Side-chain substitutions in a minibinder against an archaeal response regulator

The target was a response regulator with CheY-like receiver, AAA-type ATPase and DNA-binding domains from Candidatus Nitrososphaera evergladensis, possibly represented here by a single domain: MVTRAPRRTAFQGRPRLLVVDDEEDILDVIEEMLKSNNPPIQVDTFTDPERALKHFRDKREGYYSVVLSDVRMPRMSGFVFAREIRNLSHKVKIIMMSAFEMNKNEFDSVWPMLHISEFVSKPFTRDQLVRAVTKYMDMGDTSATAGKDDESMYLS

The starting binder had 65 residues: NREKEEALKRLIDLFDAMLEKGEVTPEDYKELEEIKRELLKYFPRESVEKMIDFLLKEVEAARNQ

Predicted complex (target, then binder):
Amino acid sequence: MVTRAPRRTAFQGRPRLLVVDDEEDILDVIEEMLKSNNPPIQVDTFTDPERALKHFRDKREGYYSVVLSDVRMPRMSGFVFAREIRNLSHKVKIIMMSAFEMNKNEFDSVWPMLHISEFVSKPFTRDQLVRAVTKYMDMGDTSATAGKDDESMYLS
Amino acid sequence: NREKEEALKRLIDLFDAMLEKGEVTPEDYKELEEIKRELLKYFPRESVEKMIDFLLKEVEAARNQ
Repeated sequence: MVTRAPRRTAFQGRPRLLVVDDEEDILDVIEEMLKSNNPPIQVDTFTDPERALKHFRDKREGYYSVVLSDVRMPRMSGFVFAREIRNLSHKVKIIMMSAFEMNKNEFDSVWPMLHISEFVSKPFTRDQLVRAVTKYMDMGDTSATAGKDDESMYLS
Repeated sequence: NREKEEALKRLIDLFDAMLEKGEVTPEDYKELEEIKRELLKYFPRESVEKMIDFLLKEVEAARNQ
């Protein structure tokens, strides 16, 4: 039996998502899809990756459980942004959005240091977005989602 | 390995530059081939080629805005 360390919550207790995409219309859609979910998913959106980084740095570890970033952004691509996020946190889950498909395993064979959890192809449906995000947000939530608390306690 | 990490950094930086320009110049293709040769020392050809193809598709999509 594996003993699990106690988990400490240093903020409001619900994990939050950080979203970066230079297209404000895309952010509006993502925000609506996530906030209209049941339960609603907490999200902060940014069009500017530099401002997103500053905001991420100003928060305590674990304030954001998932970062969702577009690959194609001016001045700082999503991969540069992901690299900067990894310089700040090795725990946060990073999801990339792209108009094109990328196999996670093939990406990881070249860039394992970025630890990209998943690529989501645009355009996406509400179900696709919510499924991708919630797959990784449950890391700090002990609610009765899929998987057993006992399993979660000992495998985490 | 410093050389592996430098090649990856060069690739990300080159991608950033090509996105900002919205195009891939002959000089960019030349640098990309140099980066590819370095990456092939460390990574499988299929993985490197798929990664580069993905990045070029993203740049082309930016151009057609």

The site combined hydrophobic target residues, including Val71, Phe79, Phe100, Phe107, Val110 and Trp111, with polar ones such as Arg72, Ser77 and Ser98. The binder met it mainly through helices 1 and 3. All structures and outcomes here were predicted by a model, and none was tested experimentally.

Each mutant was compared with the template, the best design up to that point. Residues numbered above 65 belong to the target, and the rest to the binder unless stated otherwise.

1. When p.Phe54Gly and p.Ala62Ile were made together, predicted binding went down sharply. In helix 3, Phe54 had lain against Val71, Phe79, Ser98, Phe100, Glu101, Met102 and Phe119, while Ala62 had touched Arg72. The mutant could not be placed reliably on the target. Glycine removes the ring and tends to destabilize helices, a plausible cause, although the two substitutions were not separated.

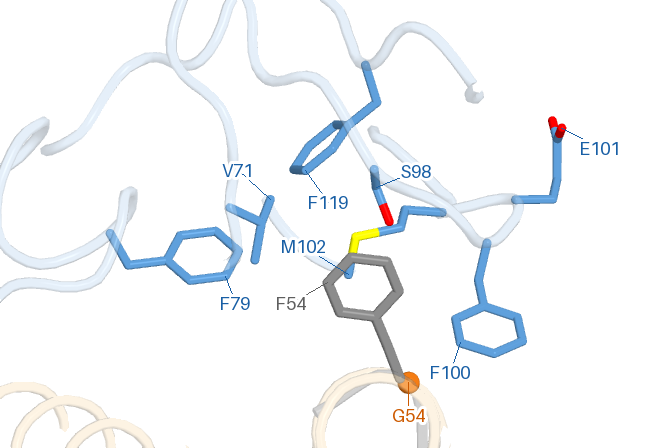
The p.Phe54Gly substitution near target Val71, Phe79, Phe100 and Met102, with the old side chain in gray, the new in orange and target residues in blue. Throughout, dashed lines are the polar contacts of just the one model drawn; the text counts only contacts that most of the models share.

2. Predicted affinity following p.Phe43Trp and p.Glu58Tyr decreased greatly, and no dependable binding mode emerged. The loop residue Phe43 had rested on Ser109 and Val110. Glu58, in helix 3, had touched Val71 and Phe100, formed a salt bridge with Arg72 and hydrogen-bonded to Ser98. Either larger ring may have crowded the interface.

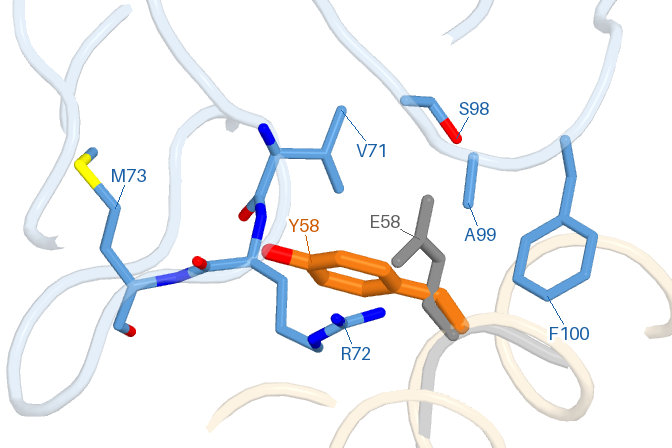
The p.Glu58Tyr substitution, overlaid on the earlier design's pose, near target Val71, Arg72, Ser98 and Phe100.

3. Relative to the template, p.Leu8Val with p.Glu58Val made a poorer predicted binder, again with an uncertain placement. Leu8, in helix 1, had contacted Val110 and Trp111. Valine has less reach than leucine and cannot make the polar bonds of Glu58, so either change could have been responsible.

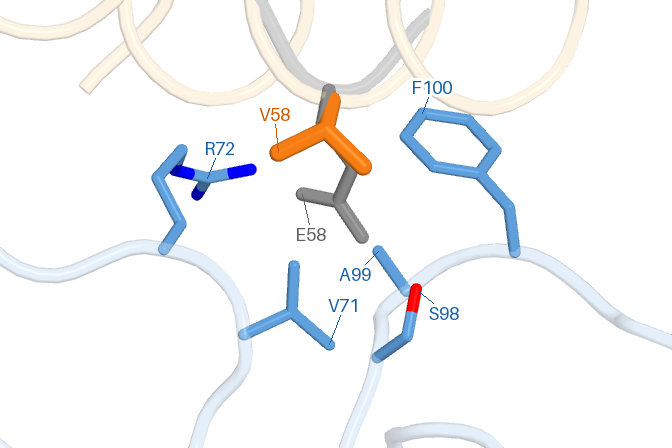
The p.Glu58Val substitution, overlaid on the earlier design's pose, near target Val71, Arg72, Ser98 and Phe100.

4. In terms of predicted binding, p.Asp16Asn with p.Phe43Leu was an improvement. In helix 1, Asp16 had hydrogen-bonded to Ser77 and touched Val80. Asn16 kept Val80 and bonded to the backbones of both Ser77 and Arg75, while Leu43 retained Val110 but left Ser109. An amide can donate a hydrogen bond to a backbone carbonyl, which a carboxylate cannot. That may have helped, but neither change was tried alone. Both entered the template.

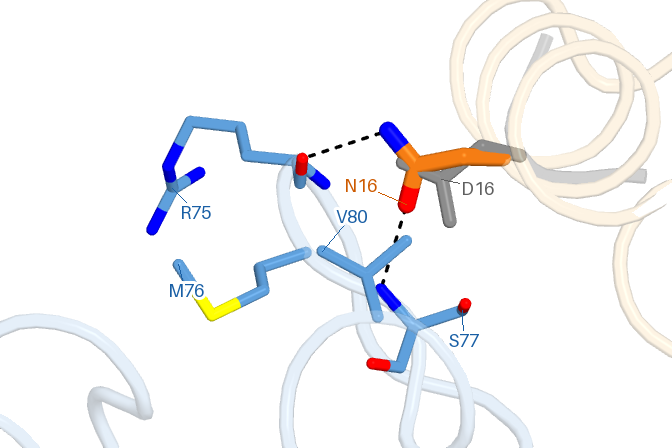
The p.Asp16Asn substitution near target Arg75, Met76, Ser77 and Val80.

5. When p.Leu8Ile was put into the binder, predicted affinity rose. Isoleucine met the same Val110 and Trp111 as leucine, so the contacts did not explain the gain. Its different branching may have fitted that greasy surface more closely. Ile8 was carried forward.

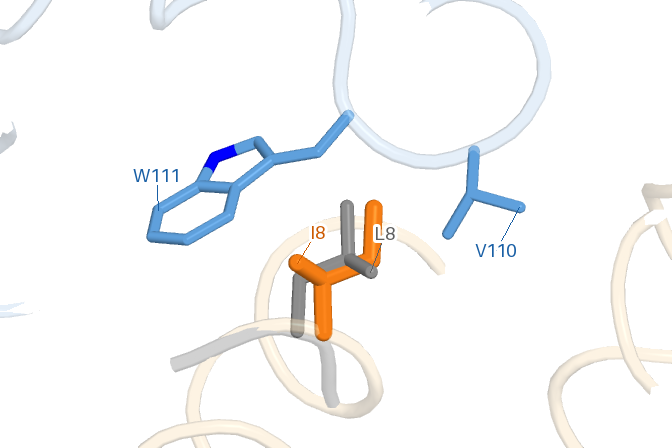
The p.Leu8Ile substitution near target Val110 and Trp111.

6. With p.Phe54Leu, predicted binding went down steeply, and the model found no convincing complex. Leucine is hydrophobic too, but smaller and not flat. This single change suggested that the surface formed by Val71, Phe79, Phe100 and Met102 needed the breadth of a ring.

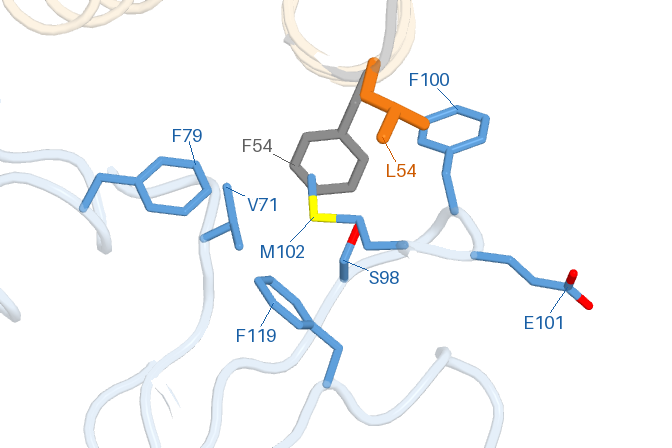
The p.Phe54Leu substitution near target Val71, Phe79, Phe100 and Met102.

7. Predicted affinity following p.Met51Phe increased. In the template, Met51 of helix 3 had contacted Phe107 and Val110. Phenylalanine kept both and also reached Phe79, so a rigid, nonpolar ring probably filled this aromatic patch better than a flexible chain. Phe51 joined the template.

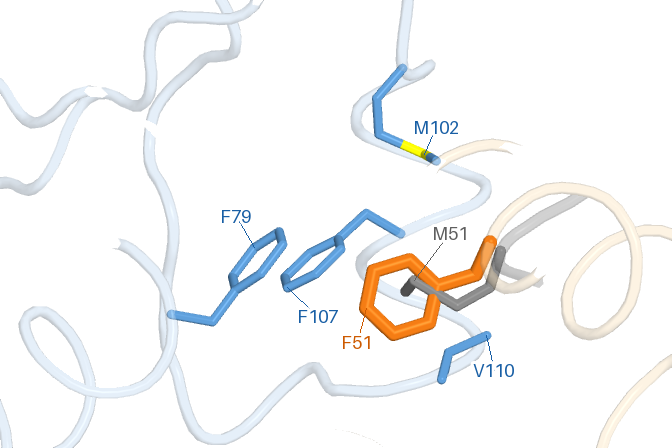
The p.Met51Phe substitution near target Phe79, Met102, Phe107 and Val110.

8. Relative to the new template, p.Phe51Tyr made a much poorer predicted binder. Tyrosine kept Phe79 and Val110 but exchanged Phe107 for Met102 and Leu114. Elsewhere, Ile8 and Ile12 lost Trp111, and Leu43 lost Val110. New contacts from Lys4 and Ile8 to Met113, and from Ile12 to Val80, did not compensate. The added hydroxyl probably fitted badly among nonpolar groups and shifted the interface, so Phe51 stayed.

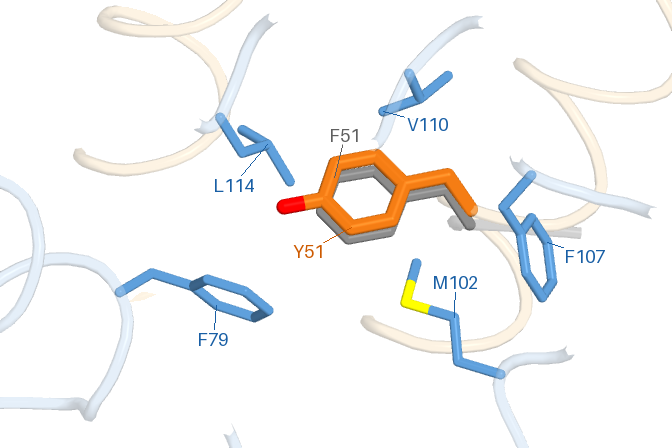
The p.Phe51Tyr substitution near target Phe79, Met102, Phe107, Val110 and Leu114.

9. For predicted binding, p.Gln65Arg was neither a gain nor a loss. Gln65, the binder's last residue, had only grazed Arg72, and arginine found no lasting partner. The position seemed too peripheral to matter much, and the template was unchanged.

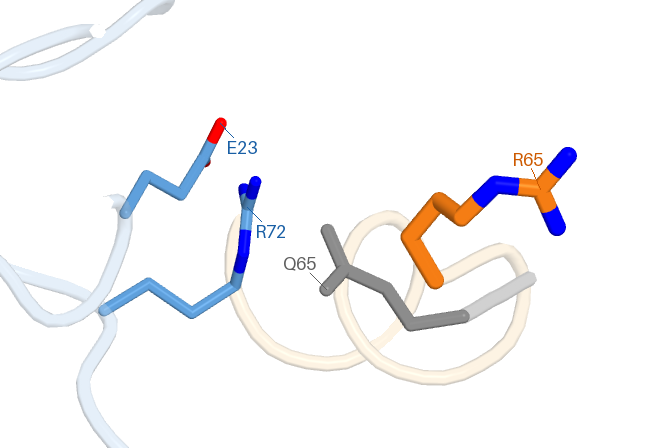
The p.Gln65Arg substitution shown with target Glu23 and Arg72.

10. When p.Asp13Gly and p.Leu55Tyr were introduced, predicted affinity fell markedly, leaving no trustworthy bound arrangement. Asp13 had formed a salt bridge with Arg83, and Leu55 had leaned on Phe79. Glycine removed the charge and may have loosened helix 1, while tyrosine may have been too bulky in helix 3. Their shares of the loss were unresolved.

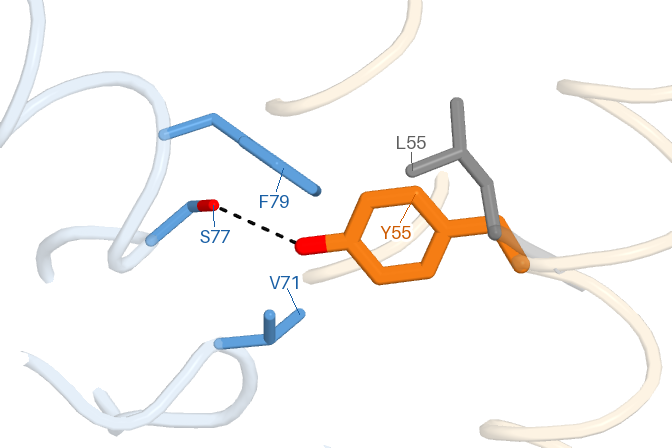
The p.Leu55Tyr substitution near target Val71, Ser77 and Phe79.

11. With p.Phe15Leu, predicted binding went down heavily. From helix 1, Phe15 had covered Val71, Ser77 and Phe79. Leucine lost Val71 and merely brushed the other two, apparently too short to replace the ring.

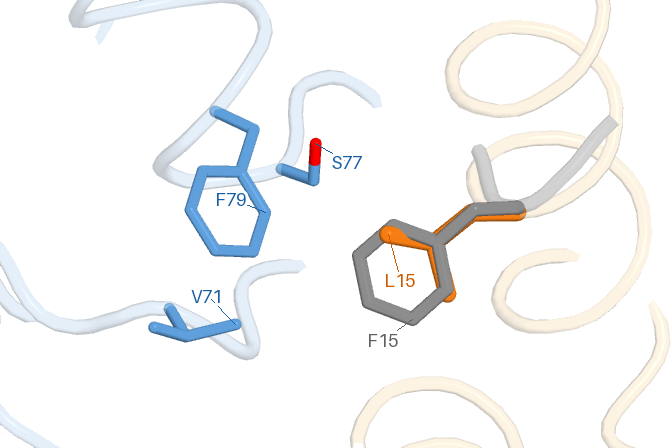
The p.Phe15Leu substitution near target Val71, Ser77 and Phe79.

12. Predicted affinity following p.Phe54Trp decreased. Tryptophan kept most of the phenylalanine's neighbors, traded Glu101 for Phe119, and added hydrogen bonds to Ser98 and the Phe100 backbone. These contacts did not account for the loss, though the larger ring may have strained the fit. The setback was smaller than with leucine, consistent with a preference for an aromatic group of phenylalanine's size.

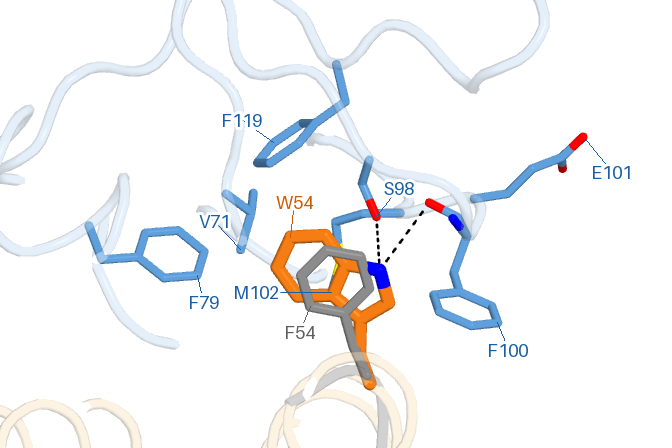
The p.Phe54Trp substitution near target Phe79, Ser98, Phe100, Met102 and Phe119.

13. Relative to the template, p.Leu43Ile with p.Ala61Pro made a roughly equivalent predicted binder. Position 43 still met Val110, and position 61 still met Arg72 and Phe100. Glu58 exchanged its salt bridge with Arg72 for a backbone-mediated hydrogen bond to the same residue. Proline usually disrupts helices but was perhaps tolerated so near the end of helix 3. Neither substitution was kept.

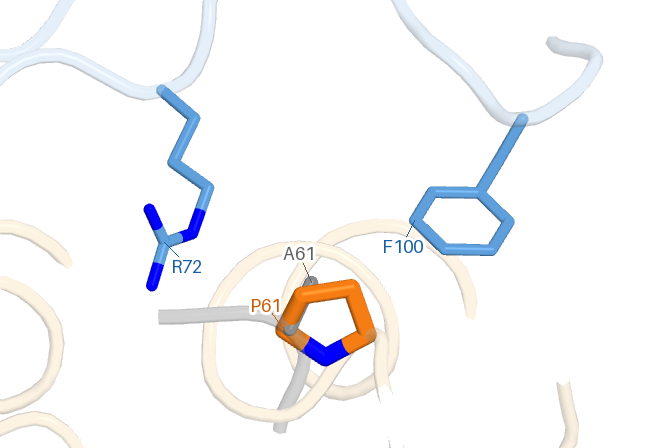
The p.Ala61Pro substitution near target Arg72 and Phe100.

14. In predicted binding, p.Phe51Leu with p.Glu58Ile was a large step backward. Leu51 held Phe107 and Val110 but no longer reached Phe79. Ile58 touched Val71, Arg72 and Phe100 without the salt bridge or the Ser98 hydrogen bond. Both losses could have contributed, and a contact gained between Ile8 and Val110 did not offset them.

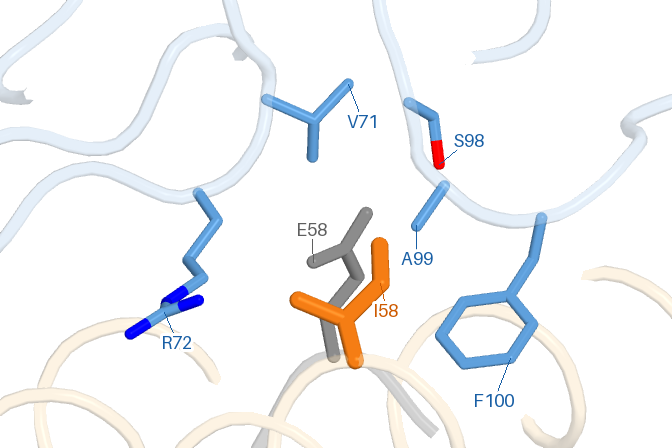
The p.Glu58Ile substitution near target Val71, Arg72, Ser98 and Phe100.

15. When p.Asn16Val was put in, predicted affinity fell substantially. Valine sat against Arg75 and Ser77 but lost the asparagine's hydrogen bonds to them and its contact with Val80. Glu58 also moved from Val71 and Ser98 to bond with the Ala99 backbone. The target's loop around Ser77 appeared to need a polar partner.

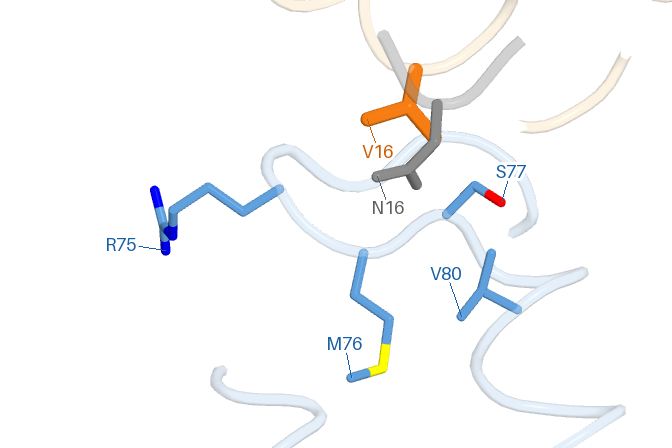
The p.Asn16Val substitution near target Arg75, Met76, Ser77 and Val80.

16. With p.Glu58His, predicted binding stayed about level. Histidine gave up the salt bridge but still touched Arg72, Val71 and Phe100 and hydrogen-bonded to Ser98. A negative charge therefore seemed dispensable, and the Ser98 bond may have mattered more. The template retained Glu58.

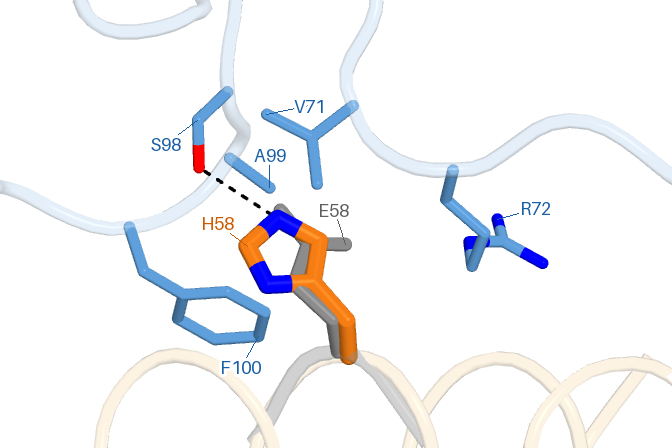
The p.Glu58His substitution near target Val71, Arg72, Ser98 and Phe100.

The best design was mutant 7, which carried p.Leu8Ile, p.Asp16Asn, p.Phe43Leu and p.Met51Phe. It was predicted to bind far better than the starting binder, with a well-defined modelled interface.

Its sequence was: NREKEEAIKRLIDLFNAMLEKGEVTPEDYKELEEIKRELLKYLPRESVEKFIDFLLKEVEAARNQ

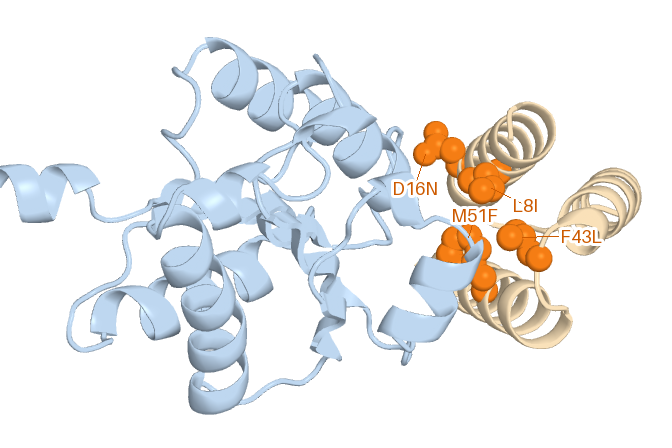
The whole final complex, with the target in pale blue, the binder in pale orange and side chains that differ from the start as orange spheres.

For this target, the predictions favored phenylalanine at binder positions 15, 51 and 54, all gathered around target Phe79. They also favored isoleucine at 8, beside Trp111, and accepted leucine or isoleucine at 43, against Val110. Among polar positions, they favored asparagine at 16 for the Arg75 to Ser77 loop, and glutamate or histidine at 58 to bond with Ser98. Asp13 and Leu55 were best left in place, although they were only changed together, while positions 61 and 65 tolerated the changes tried.

The predictions argued against shrinking the rings at 15 and 54, enlarging 54 to tryptophan, adding a hydroxyl at 51 or placing valine at 16. Tyrosine, valine and isoleucine at 58 also looked unfavorable, with the caveat that each came alongside a second substitution.